User: A methionine on a helix of the target, a SnoaL-like domain-containing protein from Bacteroidota, lies beneath my nanobody's CDR2.

Target: MASLYSNPAEFKDPAFGLEAVPQTREEIAAKYQEMGEMFPDIKDEVVNVYPSGANHVVVEFVSSGSAPDGTKWSLPICTIFTVENGLITKDYTYYNNTPEE

Starting nanobody: DVQLQASGGGSVQAGGSLRLSCVASQNLGSGAFLGWYRQVPGSQRERVALIYFGATLYAGSVEGRFTISRDNAKNSIYLQMNNLKPEDSAVYYCRALGYHEYWGQGTQVTVSS

Folding the sequences together gives this model.
Amino acid sequence: MASLYSNPAEFKDPAFGLEAVPQTREEIAAKYQEMGEMFPDIKDEVVNVYPSGANHVVVEFVSSGSAPDGTKWSLPICTIFTVENGLITKDYTYYNNTPEE
Amino acid sequence: DVQLQASGGGSVQAGGSLRLSCVASQNLGSGAFLGWYRQVPGSQRERVALIYFGATLYAGSVEGRFTISRDNAKNSIYLQMNNLKPEDSAVYYCRALGYHEYWGQGTQVTVSS
């Protein structure tokens, strides 16, 4: 997965703040590994793909899985990818990260 | 640049309890993976506990005995260790993984029979 990215690539994630942050392939891989260990049944199901110009793709998908206590979760996500020279250089992700009450 | 300071280690007899603390020099982000790892000399670090938002994951050898928690107002994570066993003896490291990876310097836990 990390090999799809330029090194570094810019990321936005609502959980970490409002700014784009450059991340190395090693940092990207570490996050994917931790996510897979916390949620071993994690699944991303693409709902829509919207090509935009030469270098951008908008993807709507639903991420789902089970927490370690067995609680199931499902999260609609929108990601805007910038692709340059066959690699993802920007990965801007948007979702509702508001805690449930 | 984030610095993590781990503390709370010490010596205790089997069956005892310790509480480890880790303080970050700045806000870690609401979605950072926060964890405690341990290392015995000559072995690789192993994950003991992980917390992500409210979800927690424990190594099988410590489940039911250890509890990880976080206090965002104090930029801190904790590891409550109950019913300690000699095999829990190790240097314990806290780790924060948000945009970047940060490690604490470690705190020694020694459990005697």

Model: That is target M38, numbering each chain sequentially rather than by an antibody scheme. All structures and binding effects here are predicted, not measured.

User: Binder G98, in CDR3, grazes target F16 and K31. How's binding affected by G98F?

Model: It isn't really, by prediction. The ring rests on target F16, but binder S30 loses a hydrogen bond to target A15, perhaps cancelling the benefit.

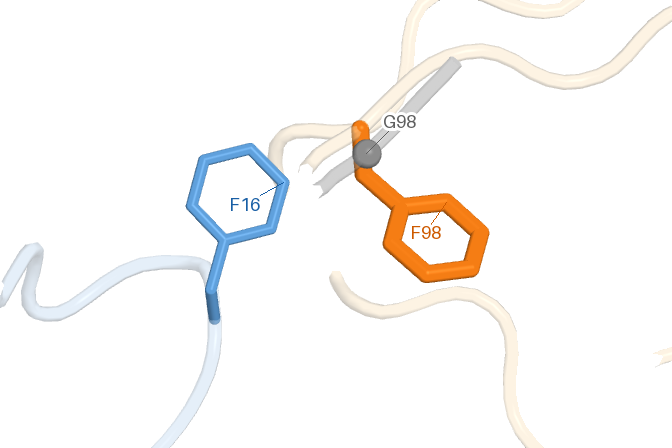
G98F beside target F16, with the old side chain gray, the new orange and the target blue. These views use one predicted model apiece and draw its polar contacts as dashes; only those that persist from model to model count as bonds in the text.

User: In CDR1, S30 hydrogen-bonds to target A15's backbone. Would switching to S30T improve our design?

Model: No, it's a predicted lateral move. Threonine bonds to target N97 instead, apparently an even trade.

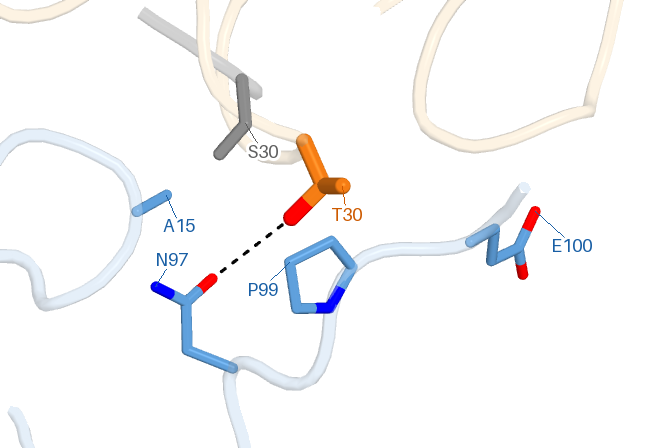
S30T with target A15 and N97.

User: CDR3's R95 forms a salt bridge with target E34. How does R95V affect the favourability of binding?

Model: It is predicted to go down. No reliable pose emerges, but valine cannot supply that charge pairing.

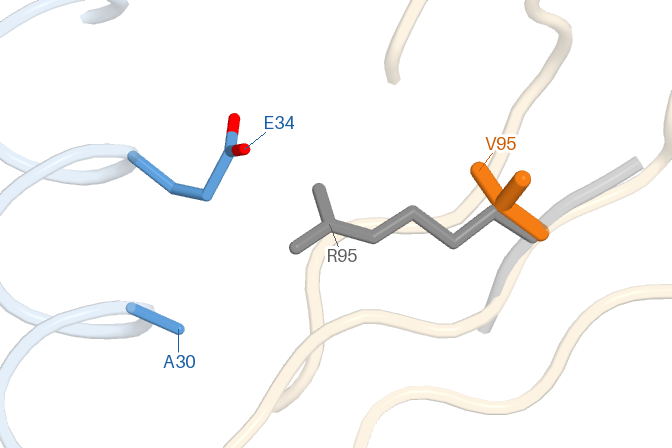
R95V overlaid on the earlier pose, near target A30 and E34.

User: Is R95S, replacing that same bridging arginine, a gain, loss or neutral?

Model: A predicted loss. Serine makes no lasting contact and the pose shifts, moving binder S30 from target A15 to N97 and T98. The salt bridge probably anchors the binder.

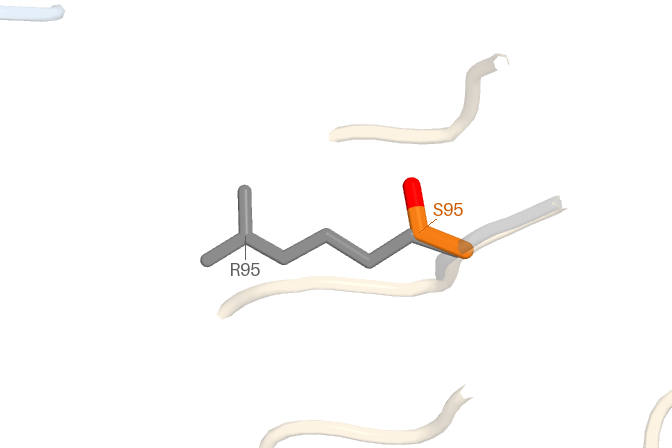
R95S, with the old binder overlaid on the new pose.

User: CDR1's F33 lies against target E34 and M35. Would binding be better or worse after F33L?

Model: Worse, in the model. Leucine meets target M38 instead, and binder S30 again leaves target A15. The broad ring may keep CDR1 seated.

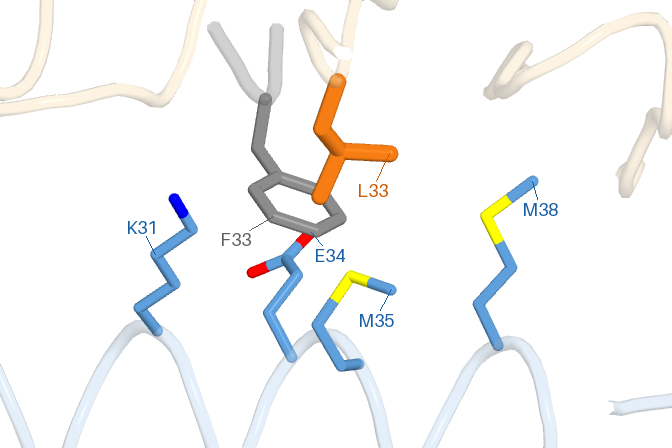
F33L among target E34, M35 and M38.

User: CDR1's G31 shares a backbone hydrogen bond with target A15. What's G31S likely to do?

Model: It's expected to diminish binding. The pose is uncertain, though this spot may require glycine's small size or flexibility.

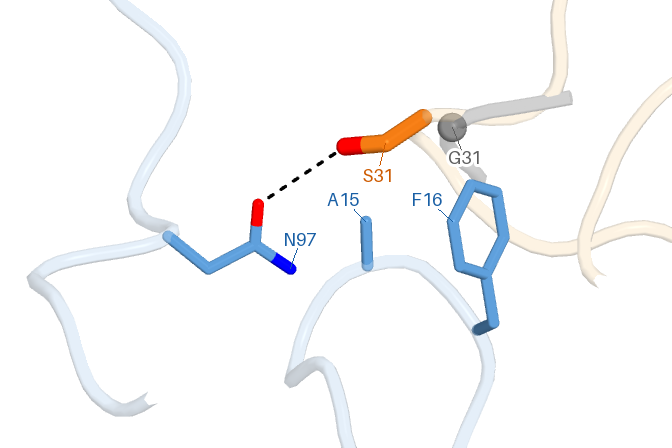
G31S near target A15, F16 and N97.

User: CDR3's Y99 touches target F16, V21 and Q23, its backbone bonding to Q23. How does Y99E affect binding?

Model: Very positively, by prediction, making this the best design so far. Glutamate keeps those contacts except the packing against Q23, and binder G98's backbone gains a bond to target K31. Negative charge near that lysine plausibly helps.

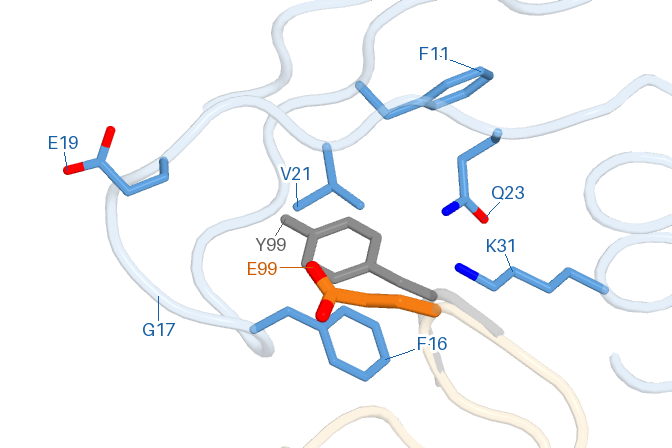
Y99E with target F16, V21, Q23 and K31.

User: CDR2's F53 only brushes target A15 and N97. Would adding F53R to Y99E be an improvement?

Model: Yes, a predicted improvement, so Y99E+F53R becomes the best design so far. Arginine hydrogen-bonds to target Y95 and N97, and binder Y52 gains contact with target M38. A long hydrogen-bond donor seems to suit this polar patch.

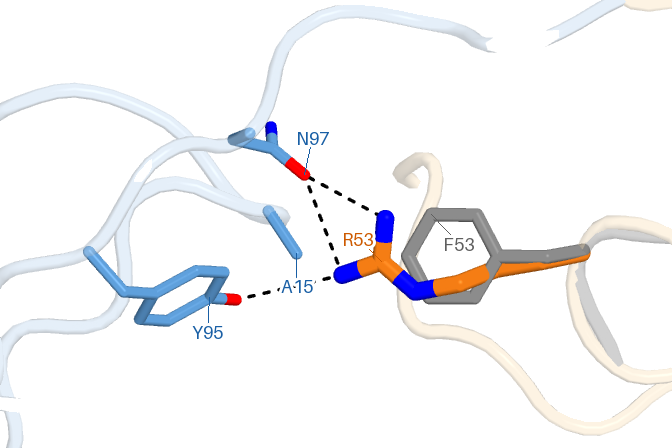
F53R with target A15, Y95 and N97.

User: In that design, binder E99 contacts target F16, V21 and Q23. What happens to binding favourability with E99I?

Model: The computed favourability falls sharply. Isoleucine keeps the same contacts, though binder S30 loses a bond to target A15. This suggests glutamate's charge matters beyond its packing.

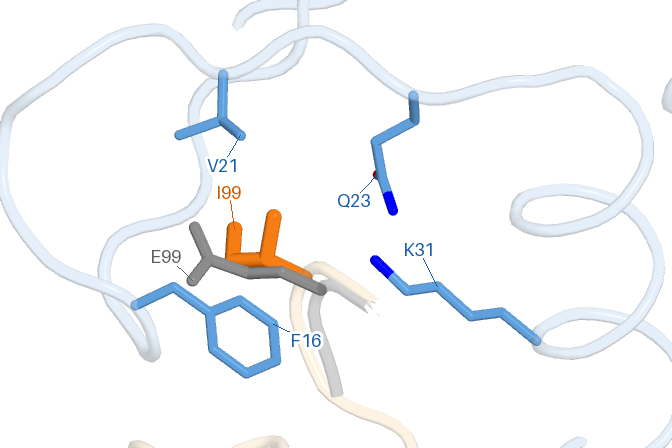
E99I with target F16, V21, Q23 and K31.

User: Binder G98's backbone now bonds to target K31. Gain, loss or neutral for G98W?

Model: Neutral, as modelled. Tryptophan keeps that bond, leans on target F16 and bonds to target A15, but binder S30 loses its own bonds to A15, possibly offsetting the additions.

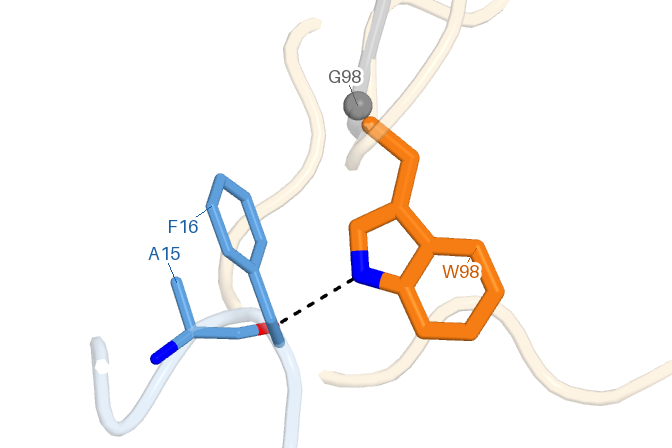
G98W beside target A15 and F16.

User: Binder G31 now just skims target A15 and F16. Better or worse with G31V?

Model: Far worse, the prediction says. Valine adds no real contact, while binder S30 loses its backbone-to-backbone bond with target A15. Branching may strain the loop.

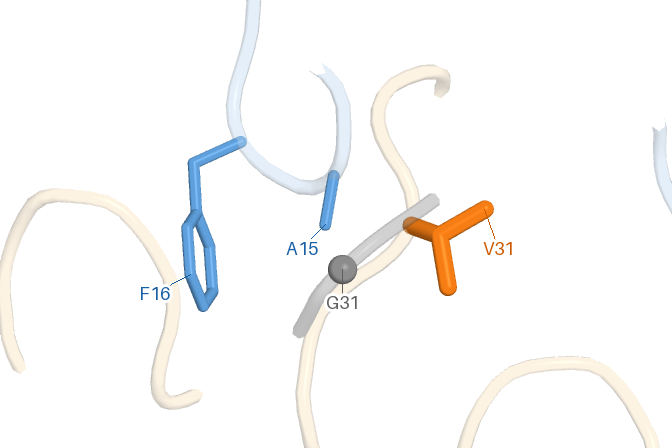
G31V beside target A15 and F16.

User: CDR2's L50 sits against target M38. What's the likely effect of L50Y?

Model: Much weaker predicted binding. Tyrosine still touches M38, so the contacts don't explain it; the ring may be too bulky.

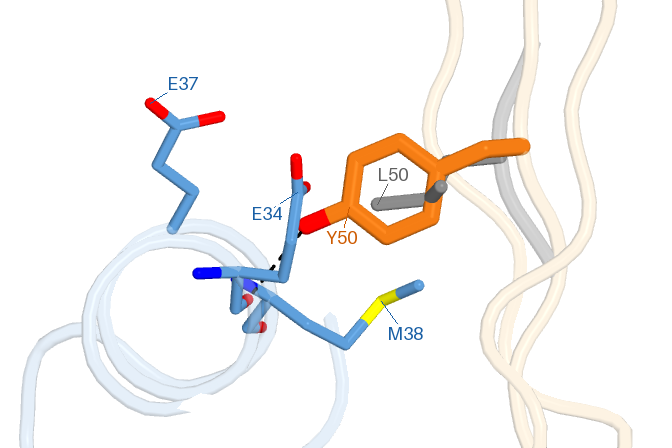
L50Y near target E34, E37 and M38.

User: CDR1's G29 lightly touches target A15 and F16. How's binding affected by G29R?

Model: Hardly at all, in the model. Arginine lies on target F16 and binder G31 regains its backbone bond to target A15, but these additions seem to count for little.

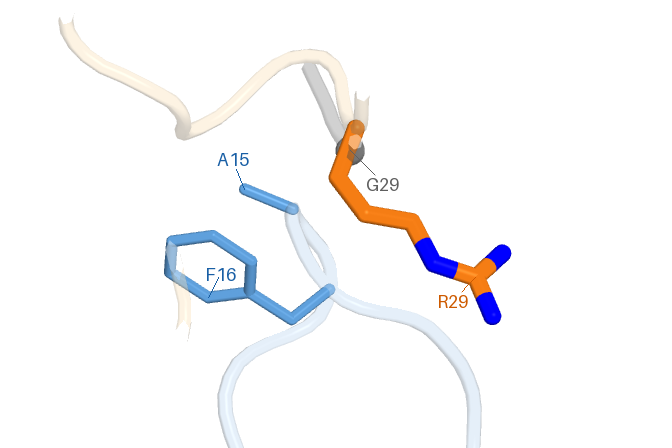
G29R beside target A15 and F16.

User: CDR2's L57 nestles against target M38 and P68. Would the L57Y variant improve on the best design so far?

Model: No, it's a large predicted setback. Tyrosine keeps M38 and hydrogen-bonds to target E37, but loses P68. Leucine's nonpolar fit may be worth more than the added bond.

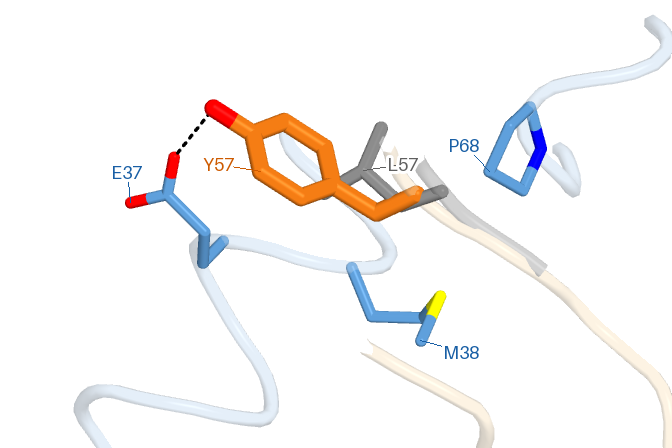
L57Y with target E37, M38 and P68.

User: CDR2's Y52 covers target M35, M38 and F39. How does binding favourability respond to Y52P?

Model: It is predicted to drop steeply. There is no dependable pose, but proline presumably sacrifices the aromatic packing and may distort the loop.

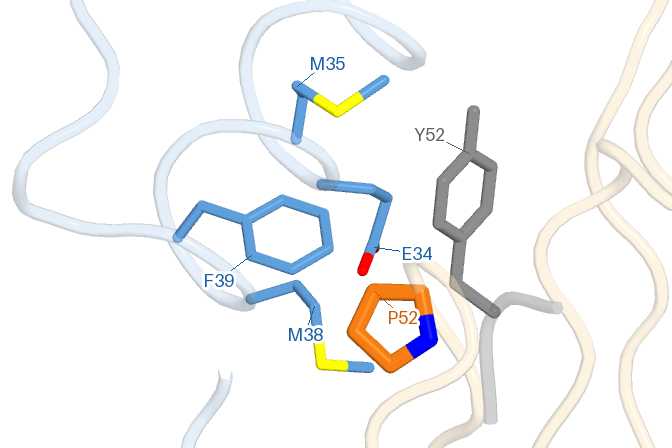
Y52P overlaid on the earlier pose, near target M35, M38 and F39.

User: Binder R53 bonds to target Y95 and N97. How would you label R53N: gain, loss or neutral?

Model: A computed loss. Asparagine holds no stable contact, and binder Y52 loses target M38. Though polar, asparagine is probably too short.

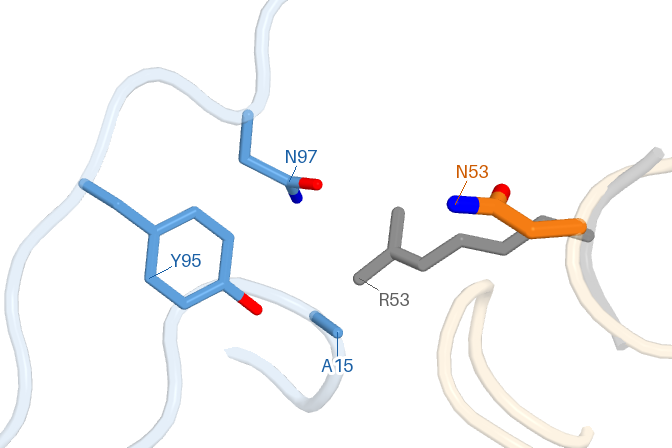
R53N with target A15, Y95 and N97.

User: Back at binder G31, with its faint touch on target A15 and F16, would G31R bind better or worse?

Model: Far worse, by prediction. Arginine contacts target A15 and bonds to target Y95 and N97, but binder R53 loses its bond to N97, and binder S30 one to A15. As with serine and valine, losing glycine probably disturbs the loop.

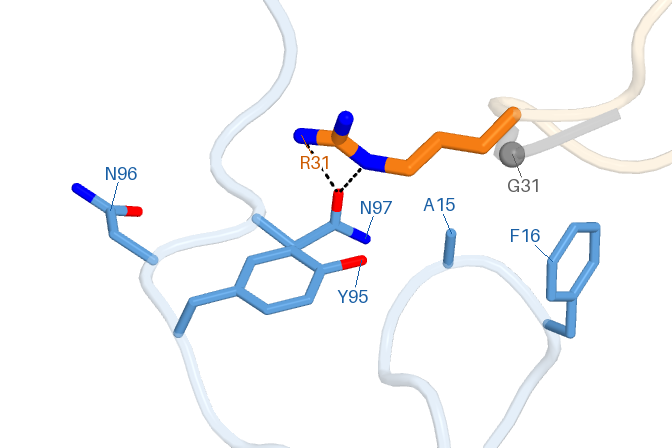
G31R among target A15, F16, Y95 and N97.

User: CDR2's G54 has no consistent target contact. What's G54E likely to do to binding?

Model: Likely nothing, according to the model. Glutamate only grazes target E100, so the position appears peripheral.

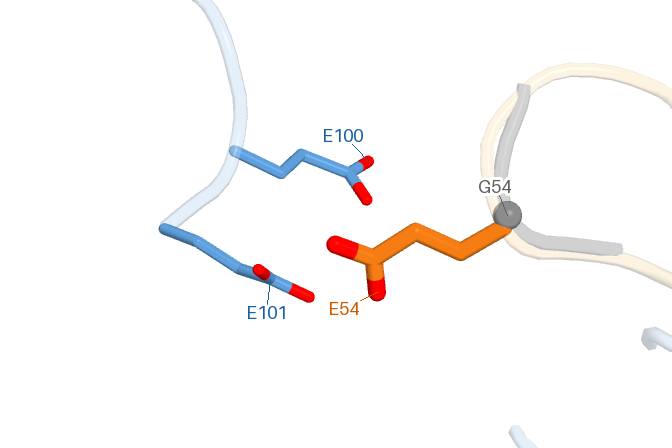
G54E near target E100 and E101.

User: Which design is best overall?

Model: Y99E+F53R, predicted to bind far better than the start, with a confidently modelled interface.

Its sequence: DVQLQASGGGSVQAGGSLRLSCVASQNLGSGAFLGWYRQVPGSQRERVALIYRGATLYAGSVEGRFTISRDNAKNSIYLQMNNLKPEDSAVYYCRALGEHEYWGQGTQVTVSS

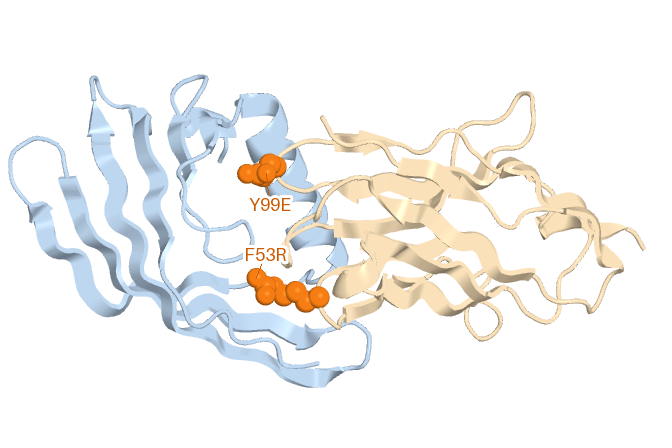
The final complex, target pale blue and binder pale orange, with the Y99E+F53R side chains as orange spheres.

User: What does this target want from a binder?

Model: The predictions favor a fitted hydrophobic cover over target M35, M38 and F39, with aromatics at binder 33 and 52 and leucines at 50 and 57. Around it, they favor arginine at binder 95 to pair with target E34, arginine at 53 to reach target Y95 and N97, and glutamate at 99 near target K31. Binder R47, A55, L97 and H100 also contact the target's helix, though no variant tests them.

They disfavor replacing binder G31, putting tyrosine at 50 or 57, shortening the arginines at 53 or 95, and swapping glutamate 99 for a hydrophobic residue. Extra packing against target F16 from binder 29 or 98 brings no predicted gain, so judge a new contact together with what it displaces.